# Edits to a minibinder against SUFU

Target, Suppressor of fused protein (SUFU) from Nocardia: MSVTDTDETDVYERYEARMWDLHNDVWNAWGRIDQGISAPRYQSKFIPAELWAQMGVNEPAPPTIRQPSHRVVRNAHGTVVTSLGLSFPAEWSDADPTNGVEVEVYAASRDLPADASFGDVMTSWLGQLVAAISSTVSQHGFRFADNLAHYGTLSMGLGGLDFPDSARGRYVDENGHVTALLGLEDDVFPRTVDGPLSRFRMVNVKLLTVAESGYCVDGDRGVEQARAEIAELLVAQGDPLWSSLDRPSVV

Starting binder, 69 residues: KLNIRIRWIFEDLETKEIRYLIQVIDIDNGKEIEKFAYAIVDKDGNVEIVSDDEEAKRYARILIDYILE

This is the structural model for those sequences.
């Protein structure tokens, strides 16, 4: 019997419970938190090969979905989808314990109806965008937070999202990918939060147009310079932390 | 060639509604065609399938029926 196992479990459960309180405090300062929350992803039953063959599929698609959970927050101006779980208490073999990978990610939009249900928001382009980004962050671990701190902003390309057909060519490229800019800040949206184990960042996800994405990778300028220029243009356009499928490109 | 998977599962903890976003990728002559459907399952187990694509609806129904059996 290990004396520390029970004590450690109790401490981490308390820290996780405190993260719920902190997350509530952070987002209640911005708006009203929906009562809904995405649950931990369920691993579906493995489909037998003969059933896949009846559907004309030679290989079953294994359904593996990674935490975190997601919440919806609303105010008079719009809707936020935010992750919750990337900052939950974590132990590391070679480092002090932290609040997870020391980030949570969110995106804000005015595009959705104010009365859209939790499910409608989460299955919309906005919910899918945040779910895809948060999944990618969980896979990158501390590399994400370190890179964000080093570069100031990051960009990510994402596929497999169900965006409206009207977004094709403008926000969804010819390969079905979208691009997001991460790390813009202002005084209205949440930023840094002191967790029980470490500080973590509330990281904004800004959906870019295809043209803005292309600007970041084309030409002779470095990617860091290009992202900085896009960020300045977004600030000049106004509402830089808001995403939309109707926003004109800055380039 | 078809690749069918559950992309996301979202549960509303208040209503107990679960939504499964199902992705169907049809690889034909080296070109991927993505189709989507989502299955909306209420607290009583009733299922609604939503998609603009009838084939994606069919695959989504088969998959959700297997998952929920």
């Amino acid at each position: 019997m290990s004396v520390t196992d029970t004590d450690e479990t109790d401490v981490y459960e308390r820290y996780e419970a405190r993260m719920w309180d902190l997350h509530n405090d952070v987002w209640n300062a911005w708006g009203r938190i929906d009562q809904g929350i995405s649950a931990p992803r369920y691993q579906s039953k493995f489909i037998p090969a003969e059933l896949w063959a009846q559907m004309g599929v030679n290989e079953p698609a294994p359904p593996t979905i990674r935490q975190p959970s997601h919440r919806v927050v609303r105010n008079a101006h719009g809707t936020v989808v935010t992750s919750l779980g990337l900052s939950f208490p974590a132990e590391w073999s070679d480092a002090d314990p932290t609040n997870g990978v020391e980030v949570e990610v969110y995106a804000a939009s005015r595009d959705l109806p104010a009365d859209a249900s939790f499910g409608d928001v989460m299955t919309s382009w906005l919910g899918q965008l945040v779910a895809a980004i948060s999944s990618t962050v969980s896979q990158h671990g501390f590399r994400f937070a370190d890179n964000l701190a080093h570069y100031g902003t990051l960009s990510m390309g994402l596929g497999g999202l169900d965006f409206p057909d009207s977004a094709r060519g403008r926000y969804v490229d010819e390969n079905g990918h979208v691009t997001a800019l991460l790390g813009l800040e202002d005084d209205v949206f949440p930023r840094t939060v002191d967790g029980p184990l470490s500080r973590f960042r509330m990281v904004n996800v800004k959906l870019l147009t295809v043209a803005e994405s292309g600007y970041c990778v084309d030409g002779d300028r470095g990617v860091e310079q290009a992202r900085a220029e896009i960020a300045e243009l977004l600030v000049a356009q106004g509402d830089p932390l808001w995403s939309s499928l109707d926003r004109p490109s800055v380039v | 060639k078809l690749n069918i998977r559950i992309r996301w599962i979202f549960e509303d903890l208040e209503t107990k509604e679960i939504r499964y976003l199902i992705q169907v990728i049809d690889i034909d002559n080296g070109k991927e065609i993505e189709k989507f459907a989502y299955a909306i399952v209420d607290k009583d187990g009733n299922v609604e399938i939503v998609s603009d694509d009838e084939e994606a609806k069919r695959y989504a129904r088969i998959l959700i029926d297997y998952i929920l059996e």

The site combines target loops with helical surface, including the region around Thr123 and Ala131. The starting binder meets it with three strands, a helix and loop residues. All structures here are computed, and every shift in binding is a prediction, not a measurement. Each mutant is built on the working design, the best binder so far, and compared with it.

## 1. Arg7 to Gln, Arg19 to Ile, Glu69 to Trp

Binder Arg7 hydrogen-bonds to the backbone of target Gly159 and Gly160. Arg19 lies against target Gly119 and Thr123 and forms a salt bridge with Asp120, while Glu69 makes a backbone hydrogen bond to target Lys45.

Per the model, binding drops sharply after these edits. No reliable pose emerges. Losing the arginines' polar contacts is a plausible cause, but the edits cannot be separated.

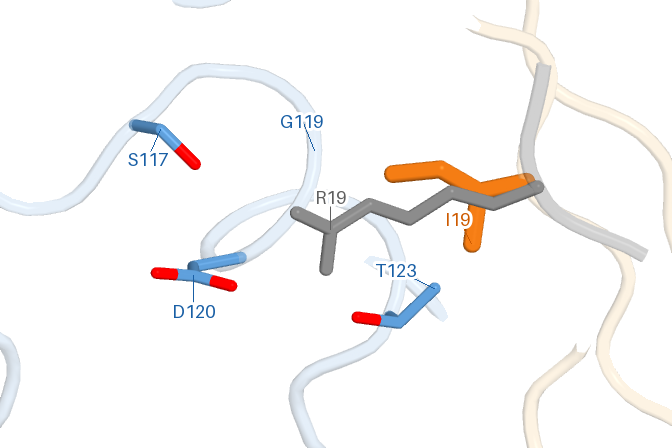
Arg19 to Ile, overlaid on the earlier pose near target Gly119, Asp120 and Thr123, with the old side chain gray, the new one orange and target residues blue. Here and below, any dashes link polar atoms that lie close in one sampled model; some don't hold up in repeat predictions, and the text doesn't count them.

## 2. Leu2 to Arg, Tyr38 to Trp

Leu2, on the binder's first strand, rests on target Val57. Tyr38, on the third, only grazes target Thr123.

The pair is a predicted gain for binding and becomes the working design. Arg2 hydrogen-bonds to the backbone of target Met55 and touches Gly56. Trp38 lies against target Thr123 and Gln128 and hydrogen-bonds to Asp162. Each edit places a hydrogen-bond donor near an acceptor, so either may be responsible.

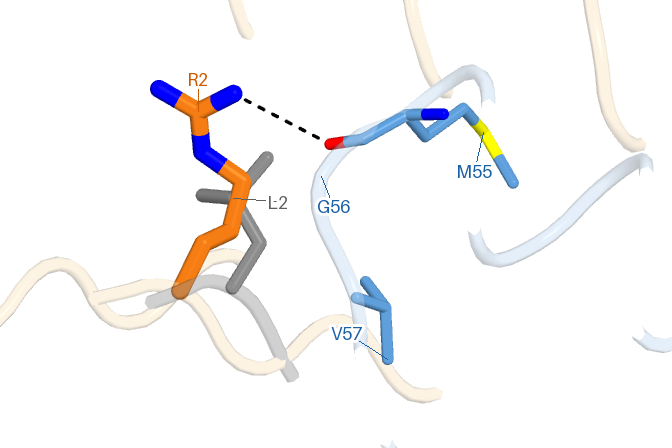
Leu2 to Arg beside target Met55, Gly56 and Val57.

## 3. Arg19 to Gln

On the binder's second strand, Arg19 pairs with target Asp120 and hydrogen-bonds to Thr123 and the Gly119 backbone.

Set against the working design, this mutant is predicted to bind far worse. It cannot be placed with confidence. Glutamine can still donate hydrogen bonds but is shorter and neutral, which suggests that arginine's charge and reach matter here.

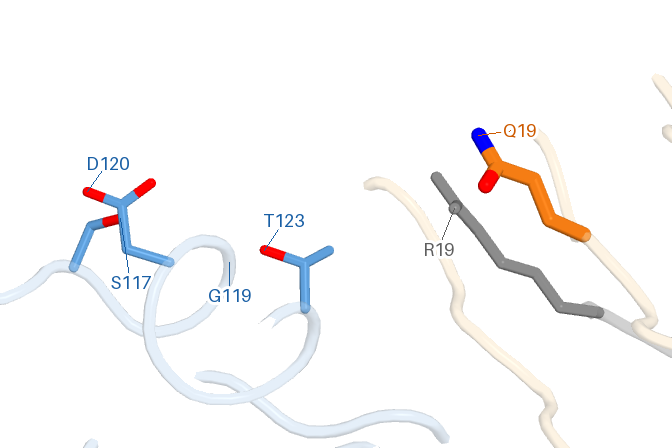
Arg19 to Gln near target Gly119, Asp120 and Thr123.

## 4. Trp38 to His

Binder Trp38 covers target Thr123 and Gln128 and hydrogen-bonds to Asp162.

Histidine strengthens the modelled interaction and is carried forward. It keeps the contacts with target Thr123 and Asp162, while binder Trp8 gains contact with target Gln128 and Leu161. The smaller ring still offers an NH donor and may give Trp8 room to settle.

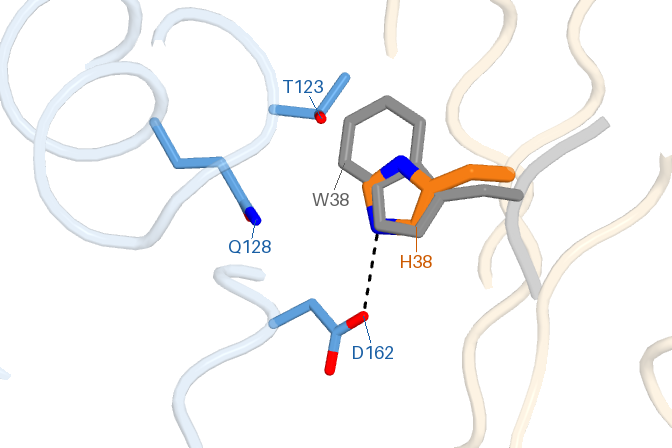
Trp38 to His with target Thr123, Gln128 and Asp162.

## 5. Asn3 to Tyr, Ile4 to Val

On the first strand, binder Asn3 brushes target Val57, Ala61 and Pro62. Ile4 nestles against target Trp52, Met55 and Val57.

In the prediction, these edits make the binder much less sticky toward the target. Tyr3 meets target Glu59. Val4 gains a backbone hydrogen bond with target Ala61 but no longer reaches Met55, which also loses its bond to binder Arg2. Valine may underfill this hydrophobic patch, though the tyrosine could share the blame.

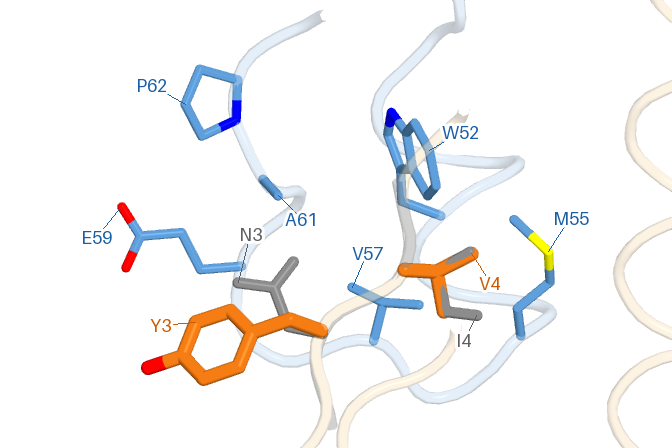
Ile4 to Val and Asn3 to Tyr near target Trp52, Met55, Val57 and Glu59.

## 6. Trp8 to Asp

Binder Trp8, midway along the first strand, contacts target Gln67, Gln128, Ala131 and Leu161.

The edit leaves the computed hold on the target far looser. Asp8 finds no lasting partner. The likely cost is the loss of a broad aromatic surface, compounded by placing a charge near nonpolar side chains.

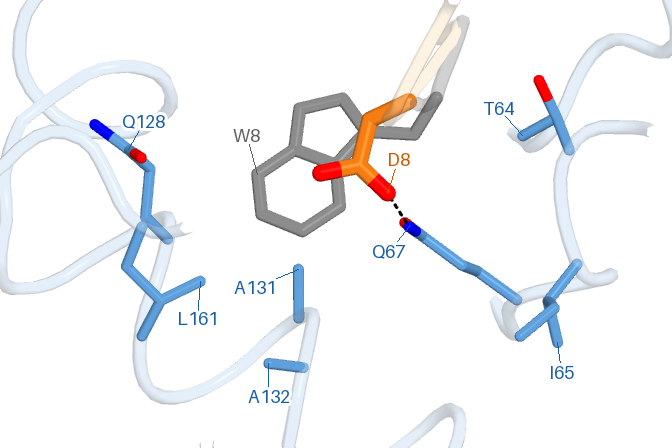
Trp8 to Asp among target Gln67, Gln128, Ala131 and Leu161.

## 7. Ile9 to Trp, Arg19 to Gln

Binder Ile9 pairs backbone to backbone with target Arg41 and touches Gln43. Arg19 holds the salt bridge to target Asp120.

Modelled binding falls steeply, and no dependable pose is found. Gln19 alone already causes a large predicted loss, so this mutant says little about tryptophan at position 9.

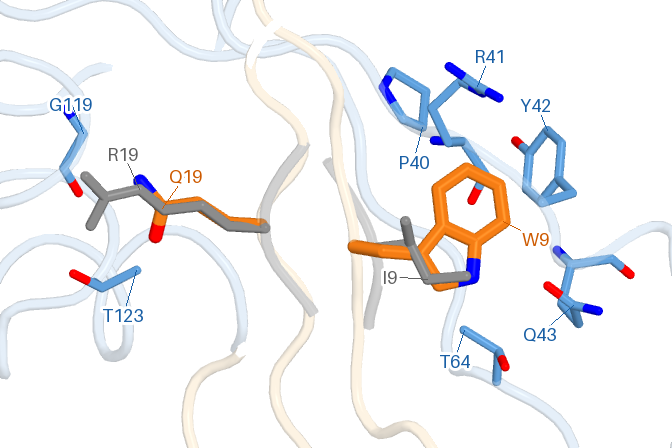
Ile9 to Trp and Arg19 to Gln, overlaid on the earlier pose near target Arg41, Gln43, Gly119 and Thr123.

## 8. His38 to Ser

Binder His38 sits against target Thr123 and hydrogen-bonds to Asp162.

Serine is a large loss for predicted binding. It makes no stable contact with the target. Polarity alone seems insufficient: the side chain probably needs the length to reach target Asp162 and the bulk to meet Thr123, as histidine and tryptophan both have.

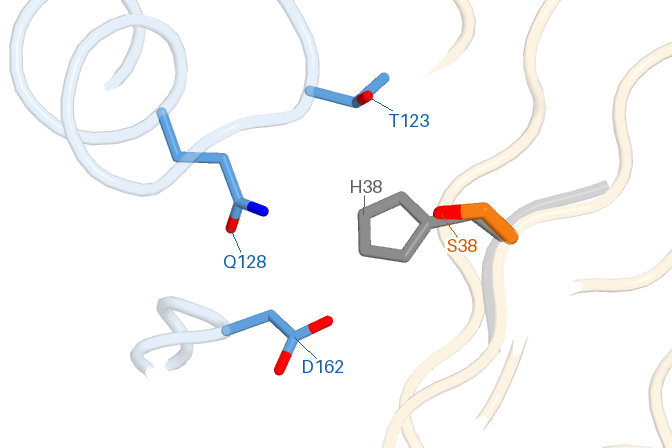
His38 to Ser with target Thr123, Gln128 and Asp162.

## 9. Tyr66 to Gly

Tyr66, on the binder's helix, lies against target Lys45, Ile47, Pro48 and Leu51, with hydrogen bonds to Lys45 and the Phe46 backbone.

Compared with the working design, the mutant's computed binding is much worse. Gly66 keeps none of these contacts, and binder Ile6 and Ile9 lose backbone hydrogen bonds to the target. Removing the ring may loosen the wider interface, and glycine's flexibility may also fray the helix.

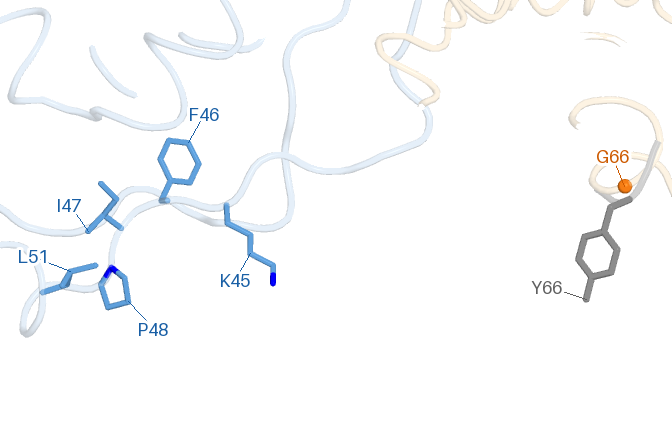
Tyr66 to Gly beside target Lys45, Phe46, Ile47, Pro48 and Leu51.

## 10. Ile9 to Leu, Glu11 to Gly

Binder Ile9 and Glu11 pair with the backbone of target Arg41 and Ala39, respectively. Glu11 also forms a salt bridge with that arginine.

Together, the edits greatly weaken the predicted interaction, and the pose becomes uncertain. Glycine removes the charge, and both replacements tend to favor a strand less than the originals. Either effect could undermine the pairing.

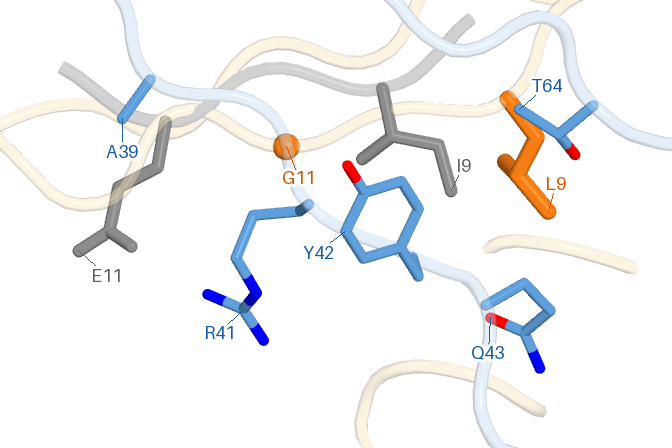
Ile9 to Leu and Glu11 to Gly, overlaid on the earlier pose near target Ala39, Arg41 and Gln43.

## 11. Asp12 to Trp

Asp12, at the end of the binder's first strand, touches target Phe118.

Tryptophan is expected to make the binder far less sticky. Without a trustworthy pose, contacts cannot explain why. The large ring may simply not fit, even beside an aromatic neighbor.

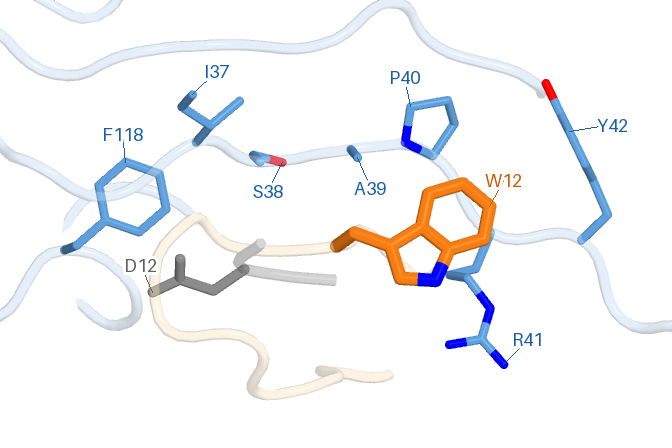
Asp12 to Trp, overlaid on the earlier pose near target Ile37, Pro40 and Phe118.

## 12. Glu11 to Trp

Binder Glu11 lies along target Arg41, pairs with its charge and bonds to the Ala39 backbone.

This edit leaves the predicted grip much looser than the working design's. Trp11 keeps the backbone bond and still touches target Arg41, but the salt bridge is gone, as are backbone bonds from binder Ile6 and Ile9. In this pose, the charge pair may help keep the strand aligned.

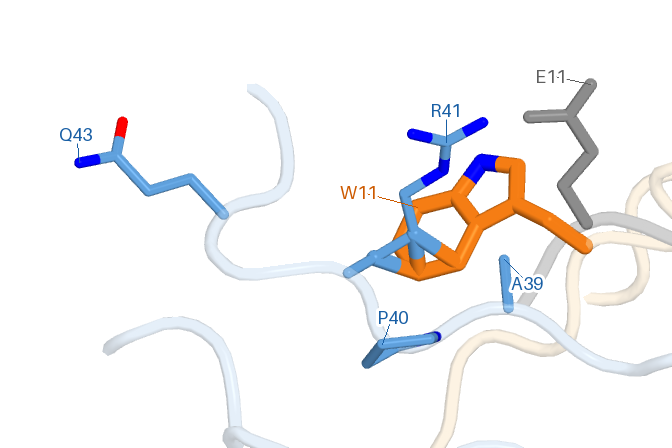
Glu11 to Trp beside target Ala39, Pro40, Arg41 and Gln43.

## 13. Asn3 to Tyr, Glu14 to Ile, His38 to Trp

Binder Asn3 skims target Val57, Ala61 and Pro62. Glu14, in a binder loop, touches target Gln35, and His38 contacts target Thr123 and Asp162.

Per the model, binding moves upward, and this becomes the working design. The pose shifts. Tyr3 lies against target Phe46, Ile47 and Pro48, Ile14 meets target Gly36, and Trp38 adds target Gln128 to the histidine's contacts. Binder Arg2 and Ile4 leave target Met55 and pair with the backbone of Ala49 and Ile47.

The new pairing may explain the gain, but no edit can be credited alone. Context seems to matter, since Trp38 earlier trails histidine and Tyr3 also appears in the losing mutant 5.

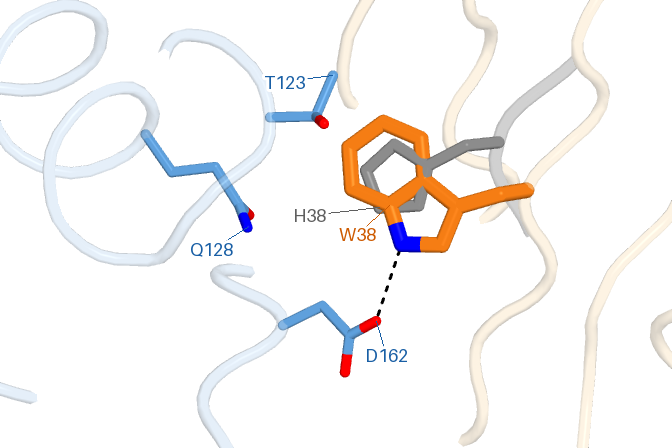
His38 to Trp with target Thr123, Gln128 and Asp162.

## 14. Arg7 to Ile, Trp8 to Asp

Binder Arg7 bonds to the backbone of target Gly159 and Gly160. Trp8 now sits among target Pro40, Tyr42, Gln128, Ala131, Ala132 and Leu161.

The pair is a heavy loss for computed binding and yields no clear pose. This agrees with the result for Asp8 alone, though isoleucine's inability to make side-chain hydrogen bonds may add to the cost.

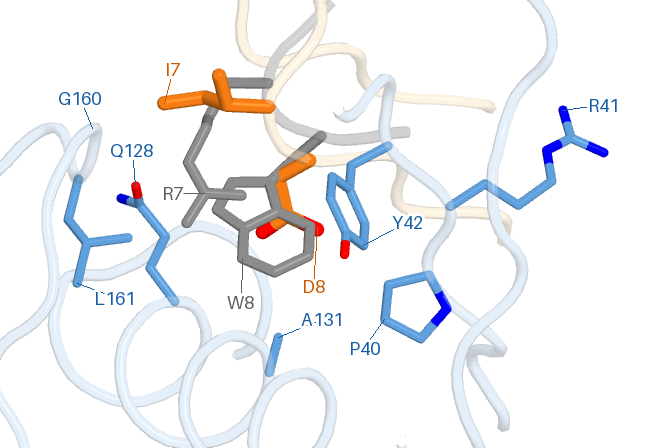
Trp8 to Asp and Arg7 to Ile, overlaid on the earlier pose near target Tyr42, Ala131, Gly160 and Leu161.

## 15. Tyr3 to Phe, Phe36 to Tyr, Ile62 to Val

Binder Tyr3 covers target Phe46 through Pro48. Phe36, on the third strand, covers target Gly160 through Asp162, and Ile62, on the helix, touches target Trp52.

Against the working design, the model judges binding far worse. Tyr36 adds a hydrogen bond to the backbone of target Leu161, but the pose shifts, taking Phe3 to target Glu59 and Val62 to target Met55. Backbone pairing with target Ile47 and Ala49 disappears, which probably outweighs the new contacts. Which of these conservative edits drives the shift is unresolved.

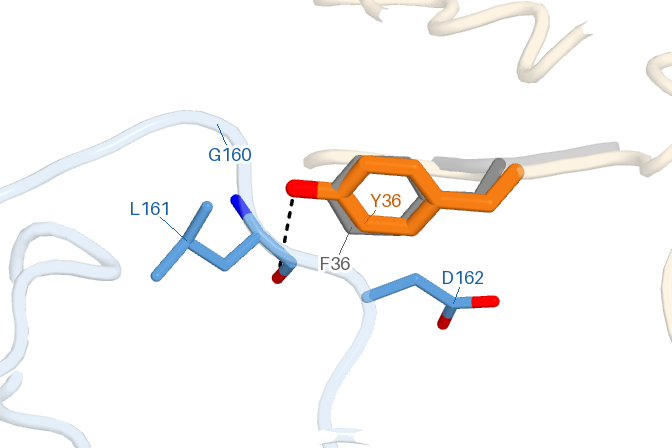
Phe36 to Tyr beside target Gly160, Leu161 and Asp162.

## 16. Glu11 to Met, Leu21 to Arg, Glu34 to Lys

Binder Glu11 makes a backbone hydrogen bond to target Ser38. Leu21, on the second strand, touches target Asp162, and Glu34, on the third, just reaches target Gly160 and Gly176.

These edits severely weaken the modelled interaction, leaving no credible pose to inspect. All three make the binder more positive, but charge cannot be separated from fit as the cause.

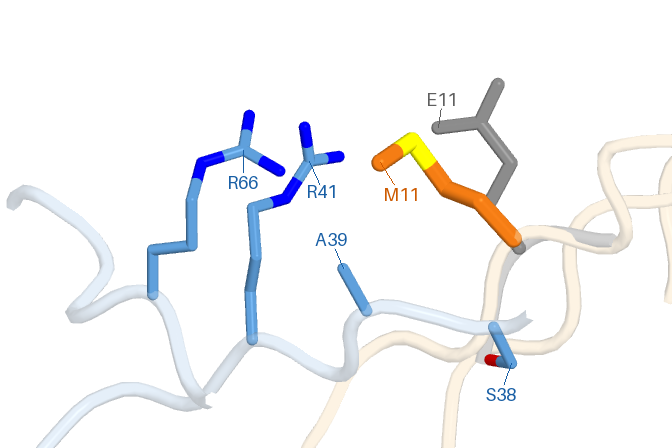
Glu11 to Met, overlaid on the earlier pose near target Ser38, Ala39, Arg41 and Arg66.

## The final design and what the target favors

Mutant 13 is the best overall, with predicted binding far better than the start. It carries Leu2 to Arg, Asn3 to Tyr, Glu14 to Ile and Tyr38 to Trp.

Final binder: KRYIRIRWIFEDLITKEIRYLIQVIDIDNGKEIEKFAWAIVDKDGNVEIVSDDEEAKRYARILIDYILE

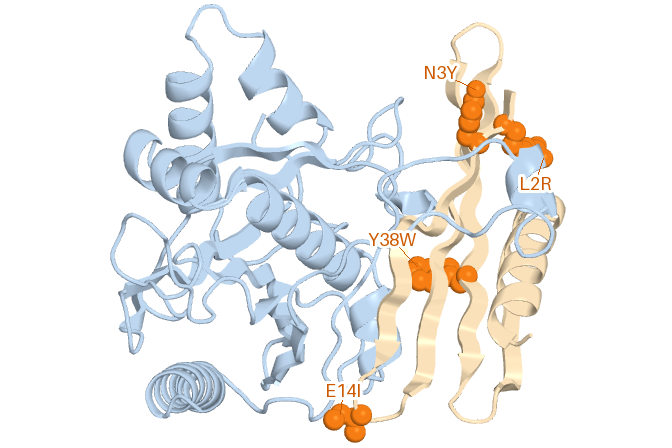
The final complex, with the target pale blue, the binder pale orange and side chains that differ from the start as orange spheres.

The predictions favor a binder whose first strand and following loop pair with the target backbone at Ile37, Arg41, Gln43, Ile47 and Ala49. Along that strand, they favor a large aromatic at position 8, which joins Phe10 against target Gln128 and Ala131. The best pose also has Tyr3 on target Phe46 and Ile4 on target Trp52.

On the other strands, they favor arginine at binder position 19, facing target Asp120, and a ring with an NH donor at position 38, spanning target Thr123 and Asp162. Histidine wins the direct comparison there, while tryptophan serves in the best design. Single edits made before the pose shift also support keeping binder Glu11, Asp12 and Tyr66.

The predictions disfavor aspartate at binder position 8, glutamine at 19, serine at 38, glycine at 66 and tryptophan at 11 or 12. Even conservative edits fare badly in a combination that gives up backbone pairing with the target.